Scientist: The target is a LytTR family DNA-binding domain-containing protein from Agathobaculum sp., with this sequence: MHIKILLEPLEGEVEVVIRGRMDDPLVQKLLGACRQVEQARRLFLYRDGRAFLCDYTEVDWFEARGGGVTAHMKGEELEAKCRLHELAEAAASRGFVQISKGLLVNVSQIRSVSAAFSGNYLAELKDGKTTLVISRKYVKSFRSYVMEVL

The starting design is a 94-residue minibinder: MSEIEKLINQAFKVKKDFDKEYSDYAKRGDNDNREEIEDIKDLFDEDFDMFKEIKDEVKELAKKGKLDKKEARKFLRIYVKDFRQARKDFQKLA

Computed backbone of the complex, before any changes:
């Protein structure tokens, strides 16, 4: 298997080119891996005993509460059945960054960031009603993430 | 908006988050697992640190004459009482 890495400083989406026979086991394994990456753009969220297949782009932020995690979407709240740190790992490639022990935010949904008390920051969301505190201990990692994603 | 009004809004935001965490803690009962209890403790501790930071900033603003000392004392009395009571209750269960 030959691997070439072509780095494009501009241009949109990541491209994967697989050259080989469709019946090659290695080609099938690579296709499976690509499908898993595409499926990682979505997650199951729950409410009233029902499961919803949601895209990460539909979630504005996650909030840890009393042993559970709430997904805040446009005008509704759903439950994520996993720990916040597991979500932070899974969602890091989908534009989410942890801004406190209990908050994981979709960077694309931040309207503005401003200085707050004692080295903490405030993130105002695009929904026009939500303001989240970026904890002082997370400010450095937040800035690093935003610089890398943008 | 004044510097004081901005700080008061931030204080109420932190207080609201803390109250949610306390409510969740109070509802968990005796059958919660230890991992969930530790997660709630971590959330409490983070918000308690922010409460202390806000408390210190209000005192500094009052000392510098940027906040009326009488109003600062009144705000801190209410704000501190609720946080300390919740922290105390949490420590009894830990």
């Amino acid at each position: 298997m030959h691997i070439k890495i072509l780095l494009e400083p501009l241009e949109g989406e990541v491209e994967v080119v697989i050259r080989g026979r469709m019946d090659d086991p290695l080609v099938q394994k690579l296709l499976g891996a690509c499908r898993q990456v595409e499926q990682a753009r979505r997650l199951f969220l729950y409410r009233d005993g029902r499961a919803f297949l949601c895209d990460y782009t539909e979630v504005d932020w996650f909030e840890a509460r009393g042993g559970g995690v709430t997904a805040h979407m446009k005008g509704e709240e759903l439950e994520a059945k996993c720990r916040l740190h597991e979500l932070a790992e899974a969602a890091a490639s989908r534009g989410f960054v942890q801004i406190s022990k209990g908050l994981l935010v979709n960077v694309s949904q931040i309207r503005s960031v401003s200085a707050a008390f004692s080295g903490n920051y405030l993130a105002e969301l695009k929904d026009g009603k939500t303001t989240l505190v970026i904890s002082r201990k997370y400010v450095k990692s937040f800035r690093s993430y935003v610089m890398e994603v943008l | 908006m004044s510097e004081i009004e901005k700080l008061i809004n931030q204080a109420f935001k932190v207080k609201k988050d803390f109250d949610k965490e306390y409510s969740d803690y109070a509802k968990r009962g005796d059958n919660d697992n230890r991992e969930e209890i530790e997660d709630i403790k971590d959330l409490f501790d983070e918000d308690f640190d922010m409460f202390k930071e806000i408390k210190d900033e209000v005192k500094e603003l009052a000392k510098k004459g940027k906040l009326d000392k009488k109003e600062a004392r009144k705000f801190l009395r209410i704000y501190v009482k609720d946080f300390r009571q919740a922290r105390k209750d949490f420590q009894k269960l830990a």

How does it sit?

Colleague: All structures and binding effects here are computed, with no experimental measurement behind them. The binder's first two helices lie against the target. Its Val14, Met50 and Ile54 gather around the target's Phe117, while its Glu35 and Asp39 form salt bridges with the target's Arg83.

Scientist: What happens with E53P and I54V, in helix 2?

Colleague: This mutant is predicted to bind more tightly and becomes the reference, our best design so far. Glu53 reached the target's Asn120 and Arg136; proline gives up those links and makes a backbone hydrogen bond to the target's Ser118. Val54 rests on Phe117, as isoleucine did. The whole pose also shifts, taking the binder's Gln10 off Phe117, so neither mutation can be credited alone.

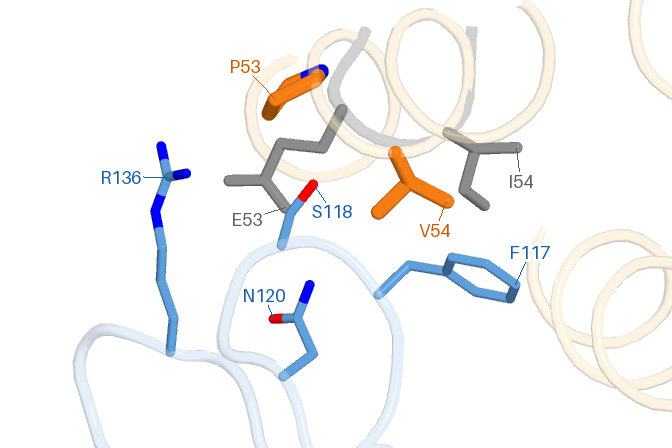
E53P and I54V near Phe117, Ser118, Asn120 and Arg136, with old side chains gray, new ones orange and target residues blue. The close-ups each come from a single predicted structure, whose polar contacts are dashed; the discussion ignores those that don't recur across predictions.

Scientist: And M50D, in the same helix?

Colleague: Predicted binding tightens, and the mutation is kept. Methionine merely lay against the target's Arg136 and Lys137. Aspartate forms salt bridges with both and hydrogen-bonds to the target's Ser135, suggesting that this basic patch prefers a complementary charge.

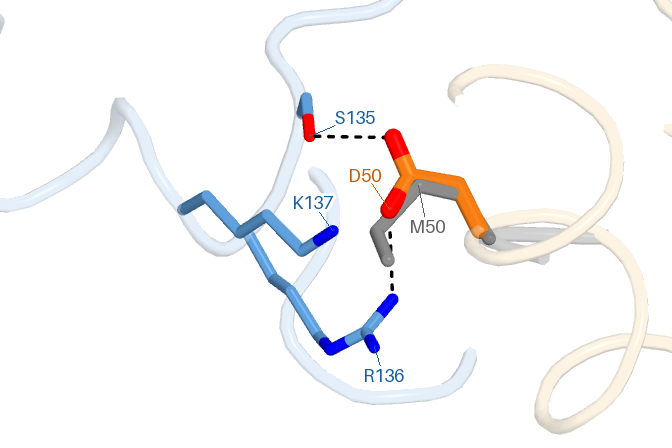
M50D beside the target's Ser135, Arg136 and Lys137.

Scientist: What about E71V with F75Y, in helix 3?

Colleague: That pair is predicted to bind far more weakly. In the reference, Glu71 only grazes Phe117, but Phe75 nestles among the target's Ala116, Phe117, Asn120, Leu122 and Val133. A hydroxyl may be hard to bury in that largely nonpolar spot. The mutant has no reliable pose, though, so the cause is uncertain.

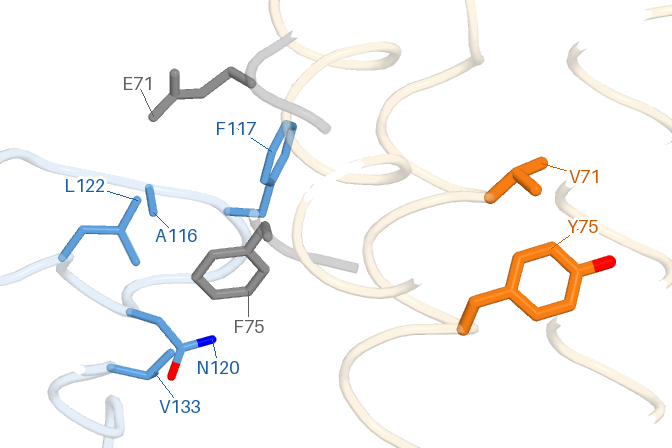
F75Y and E71V laid onto the earlier pose, with the target's Ala116, Phe117, Asn120, Leu122 and Val133.

Scientist: How does E36K, early in helix 2, fare?

Colleague: It is expected to bind more tightly and is carried forward. Lysine touches the target's Gly67 just as glutamate did, and the binder's Ile40 loses that glycine. These contacts don't explain the gain.

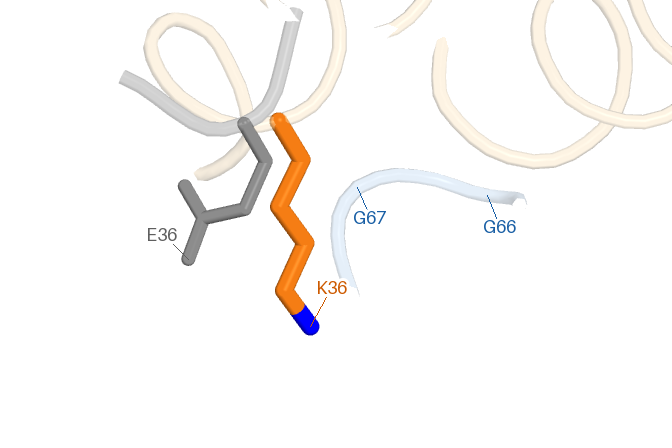
E36K next to the target's Gly66 and Gly67.

Scientist: And N9D in helix 1 with E57D in helix 2?

Colleague: Tighter binding is predicted, so both join the reference. Position 9 has no lasting target contact either way. The shorter Asp57 leaves Phe117 but still hydrogen-bonds to Ser118. The binder's Asp49 gains a backbone hydrogen bond to Arg136, while Pro53 loses its bond to Ser118. Helix 2 may be settling differently, but the mutations' shares can't be separated.

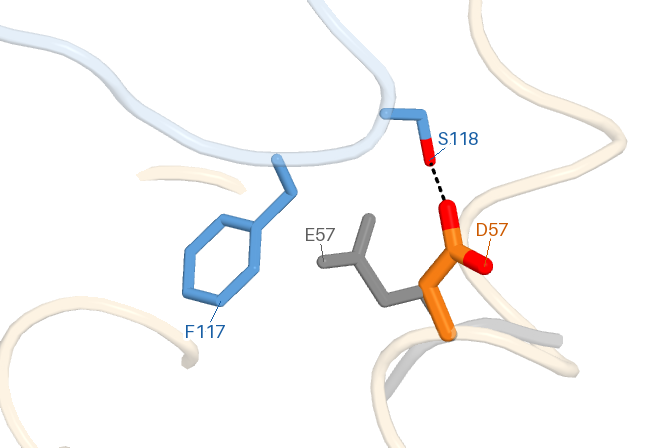
E57D with the target's Phe117 and Ser118.

Scientist: What do V54Q and, in helix 3, Q85S do?

Colleague: They make the modelled binding much weaker. Val54 sat on Phe117 with a backbone hydrogen bond to Ser118; glutamine exchanges both for a bond to Asn120. The Glu35 salt bridge to Arg83 also goes. Position 85 only skims the target's Arg65 in either form, so I suspect the lost nonpolar contact at 54.

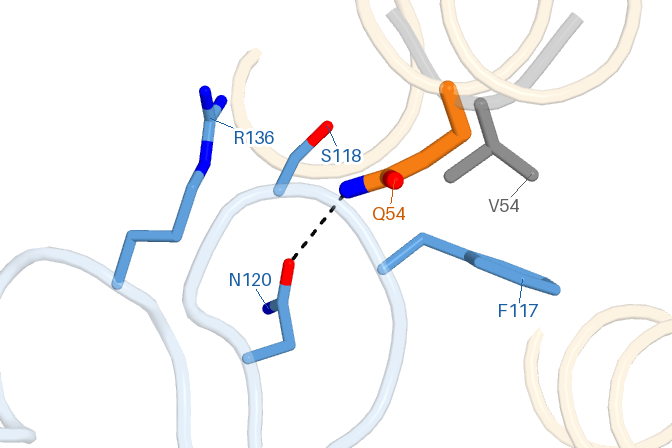
V54Q among the target's Phe117, Ser118, Asn120 and Arg136.

Scientist: Suppose we make K36Y.

Colleague: The prediction is weaker binding, so lysine stays. Tyrosine lies on Gly67 too, and the binder's Gln85 comes closer to Arg65. Lysine outdoes both glutamate and tyrosine, perhaps through its charge, though no specific contact shows that.

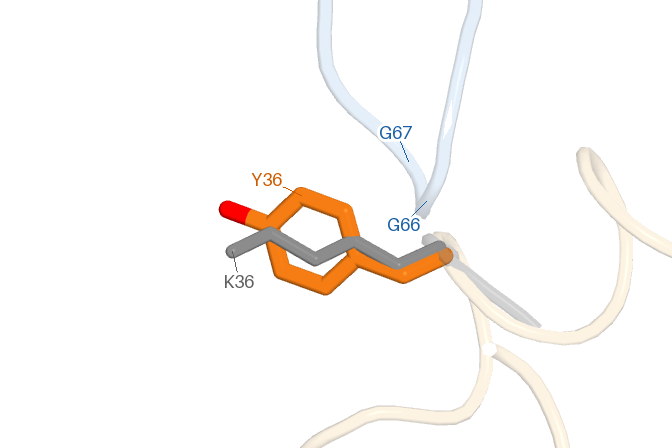
K36Y next to the target's Gly66 and Gly67.

Scientist: How about L67I, in the loop before helix 3, with D89E in that helix?

Colleague: This mutant is predicted to bind much more weakly. Leu67 leaned on Phe117, whereas isoleucine, branching nearer the backbone, makes no stable contact. Glu89 preserves aspartate's hydrogen bond to the backbone of the target's Gly66 and adds contact with Arg65. Val54 loses its bond to Ser118. The damage seems to center near Phe117, though either mutation could contribute.

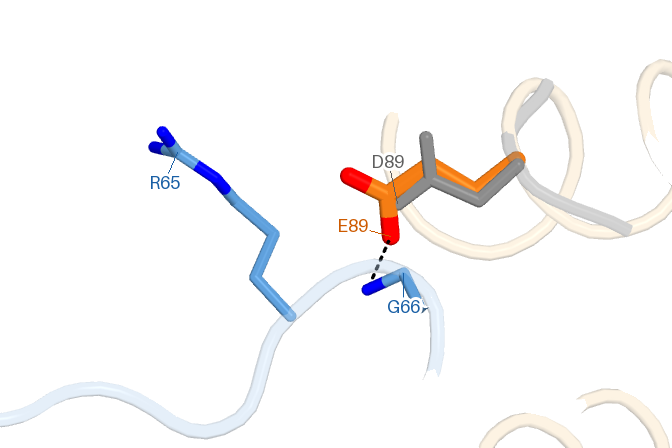
D89E with the target's Arg65 and Gly66.

Scientist: And I40M in helix 2, together with F75W?

Colleague: Computed binding falls sharply. Met40 extends isoleucine's contact with Gly66 to Gly67. Trp75 keeps most of phenylalanine's neighbors but loses Val133, and both Pro53 and Val54 give up links to Ser118. The larger ring may wedge the surfaces apart, although it is not tested alone.

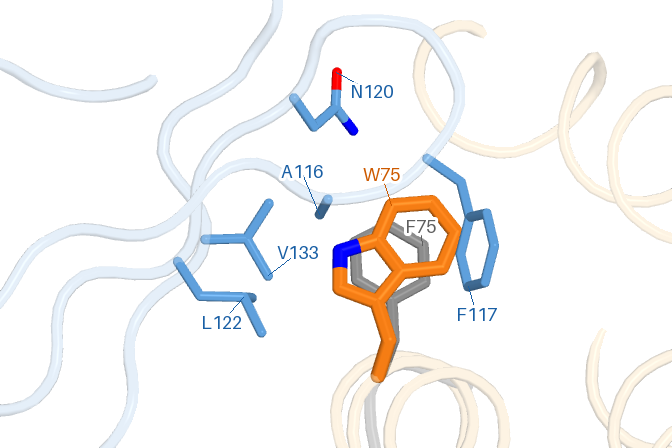
F75W among the target's Ala116, Phe117, Asn120, Leu122 and Val133.

Scientist: What does V54M do by itself?

Colleague: It is predicted to bind more weakly. Methionine touches Phe117 and Ser118 but lacks valine's backbone hydrogen bond to that serine. Pro53 comes off Ser118, and Asp50 rearranges its hydrogen bonds. As with glutamine, a longer side chain appears to disturb the close approach of helix 2.

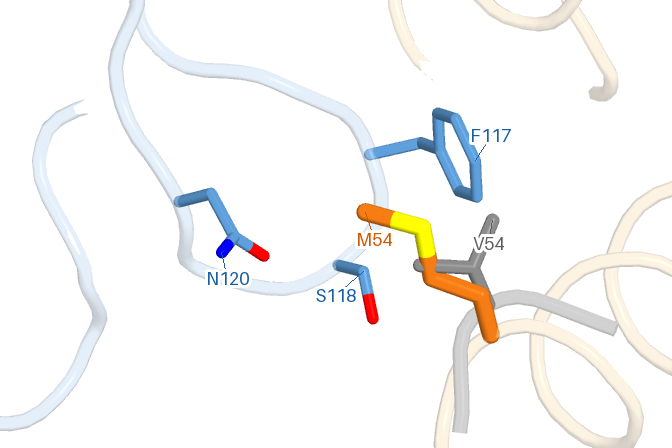
V54M with the target's Phe117, Ser118 and Asn120.

Scientist: What about D50W with V58S, both in helix 2?

Colleague: Far weaker binding is expected. Tryptophan lies against Arg136 and Lys137 without aspartate's salt bridges or its hydrogen bonds to Asn120 and Ser135. Ser58 still meets Phe117, but offers less nonpolar surface than valine. Both changes plausibly cost something.

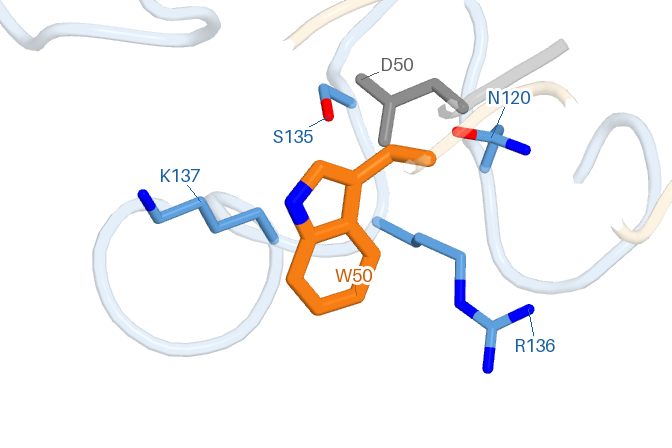
D50W with the target's Asn120, Ser135, Arg136 and Lys137.

Scientist: And V54L with L61Q, further along that helix?

Colleague: The pair binds more weakly in the predictions. Leu54 touches Phe117 and Ser118 but, like methionine, loses the backbone hydrogen bond, and Asp57 lets go of Ser118 too. Gln61 stays on Phe117, as leucine did, and adds a hydrogen bond to its backbone. This fits a tight space at 54, though Gln61 may share responsibility.

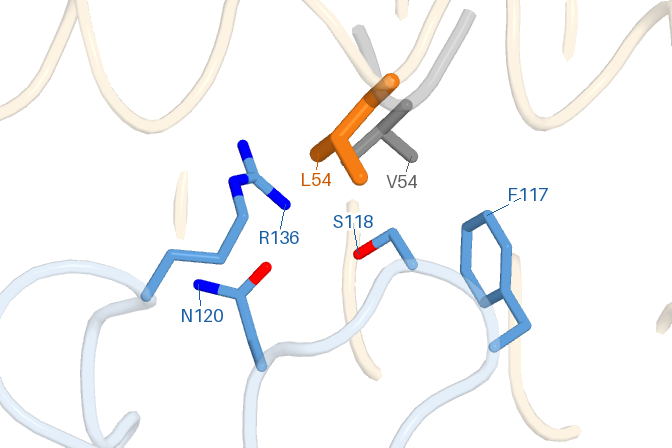
V54L among the target's Phe117, Ser118, Asn120 and Arg136.

Scientist: How do E46S and V58I, also in helix 2, turn out?

Colleague: Together they are predicted to bind more tightly, making a new reference. Glu46 had a salt bridge with Lys137. Serine instead hydrogen-bonds to it through both side chain and backbone, while still touching the target's Lys101. Ile58 meets Phe117 with a little more bulk than valine, and Asp50 settles against Ser135. A snugger fit could come from either mutation.

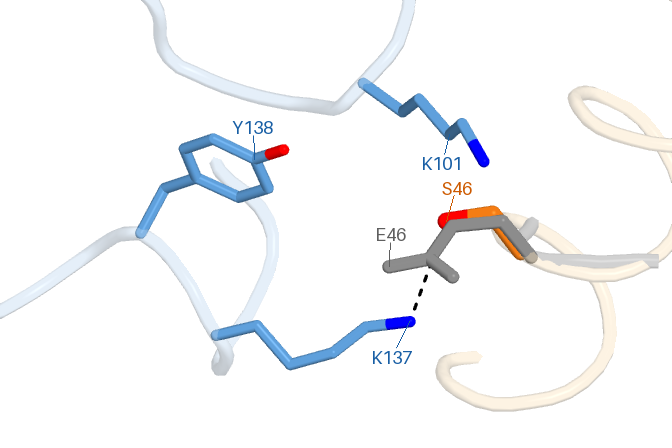
E46S with the target's Lys101, Lys137 and Tyr138.

Scientist: What happens in the binder's loop with L67M?

Colleague: Predicted binding becomes much weaker. Methionine fails to hold leucine's contact with Phe117, and the binder's Ser46 and Asp49 lose their backbone hydrogen bonds to the target. Isoleucine lost the Phe117 contact too, so leucine's shape probably matters, beyond its being hydrophobic.

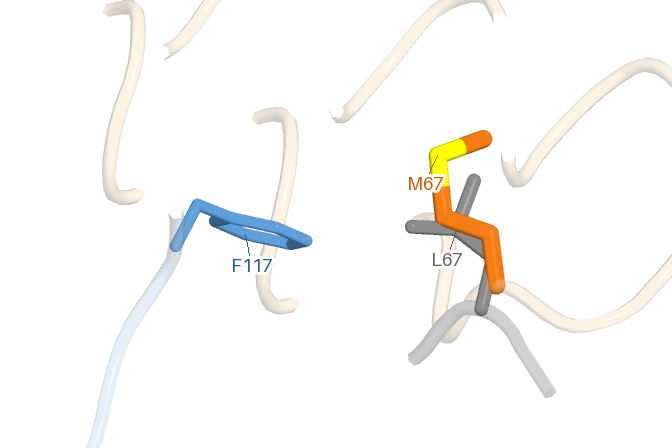
L67M and the target's Phe117.

Scientist: And D49N, in helix 2?

Colleague: The model has it binding more weakly. Asparagine retains the backbone hydrogen bond to Arg136, but Asp50 loses its salt bridge to Lys137, and Ser46 its backbone bond there. Asp49's charge may help hold the helix near this basic patch without a salt bridge of its own.

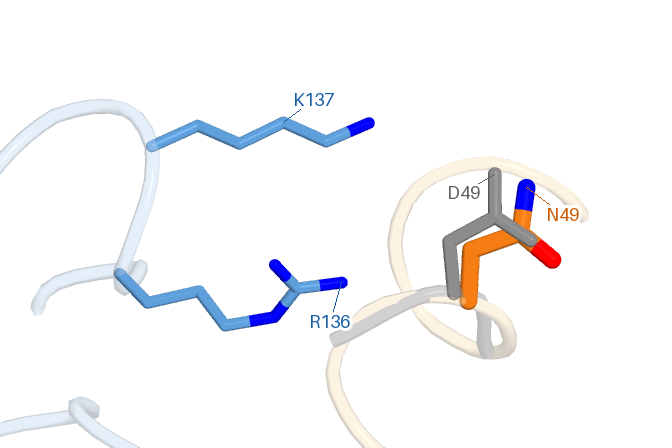
D49N beside the target's Arg136 and Lys137.

Scientist: What about E35L and D42L, earlier in that helix?

Colleague: They are expected to weaken binding greatly. Leu35 forfeits glutamate's salt bridge with Arg83 and finds no replacement. Leu42 rests on Lys101, which aspartate hardly reached, but the backbone bonds from Ser46 and Asp49 disappear. Removing acids from a helix facing basic residues seems costly, though I can't divide the effect.

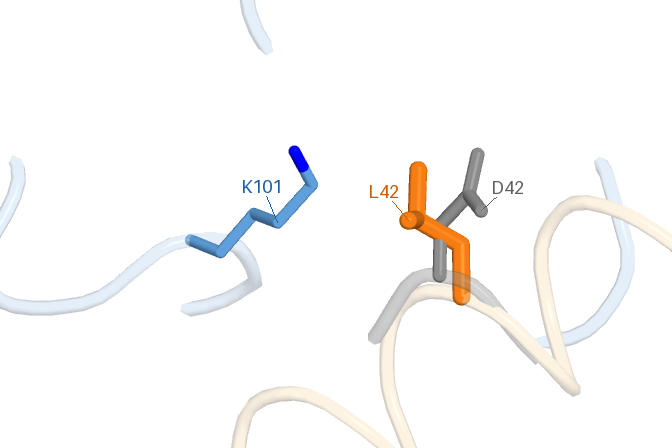
D42L with the target's Lys101.

Scientist: And D50S with E71L?

Colleague: This mutant is predicted to bind far more weakly. Serine only brushes Ser135, abandoning aspartate's salt bridges and hydrogen bonds. Leu71 makes fuller contact with Phe117 than glutamate did, but Ser46 and Asp49 again lose their backbone bonds. The missing charge at 50 is a likely cause, though not isolated here.

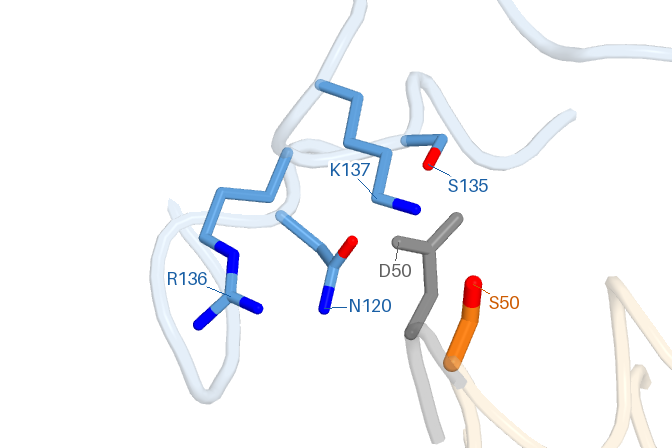
D50S with the target's Asn120, Ser135, Arg136 and Lys137.

Scientist: What does D50H do alone?

Colleague: It brings a large drop in predicted binding. Histidine touches Ser135, Arg136 and Lys137 and makes backbone hydrogen bonds to Asn120 and Arg136, but aspartate's salt bridges and its bond to Ser135 are gone. Taken with methionine, tryptophan and serine, this suggests that filling the site is no substitute for a compact negative charge.

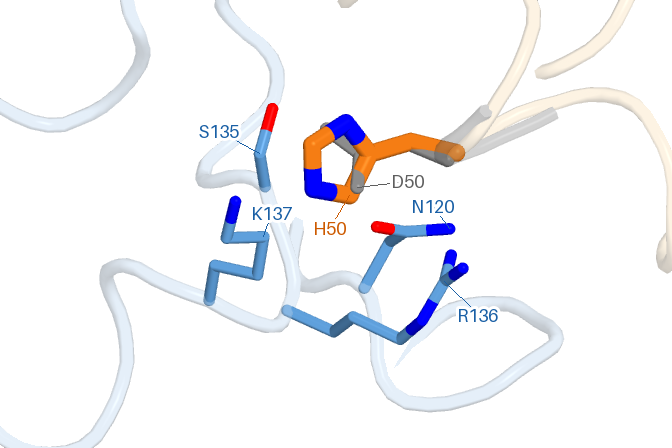
D50H with the target's Asn120, Ser135, Arg136 and Lys137.

Scientist: So which design is best overall?

Colleague: The one carrying N9D, E36K, E46S, M50D, E53P, I54V, E57D and V58I. It is predicted to bind far more tightly than the start, with a confidently modelled interface now formed by helices 2 and 3 and the loop between them.

Its sequence is: MSEIEKLIDQAFKVKKDFDKEYSDYAKRGDNDNREKIEDIKDLFDSDFDDFKPVKDDIKELAKKGKLDKKEARKFLRIYVKDFRQARKDFQKLA

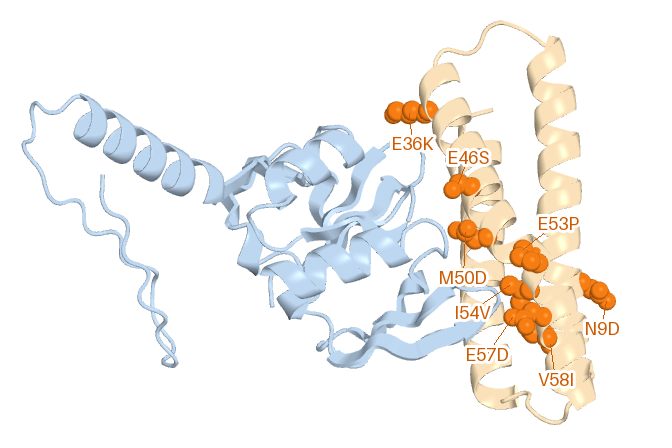
The final complex, with the target pale blue, the binder pale orange and side chains that differ from the start as orange spheres.

Scientist: What does this target want from a binder?

Colleague: The predictions favor a fitted nonpolar cluster around the target's Phe117, supplied by the binder's Val54, Ile58, Leu61, Leu67 and Phe75, with Phe75 also reaching the target's Leu122 and Val133. Shape counts: they favor compact valine at 54 and leucine at 67, and both mutants that enlarge the ring at 75 fare badly, though each carries another mutation.

They also favor acids facing the target's basic residues, above all Asp50 at Arg136 and Lys137, supported by Asp49, with Glu35 and Asp39 at Arg83. The favored design uses short polar side chains for close hydrogen bonds, Ser46 to Lys137 and Asp57 to Ser118, and has lysine at 36 for less clear reasons. The predictions argue against removing the charge at 49 or 50, lengthening the side chain at 54, or treating hydrophobic residues around Phe117 as interchangeable.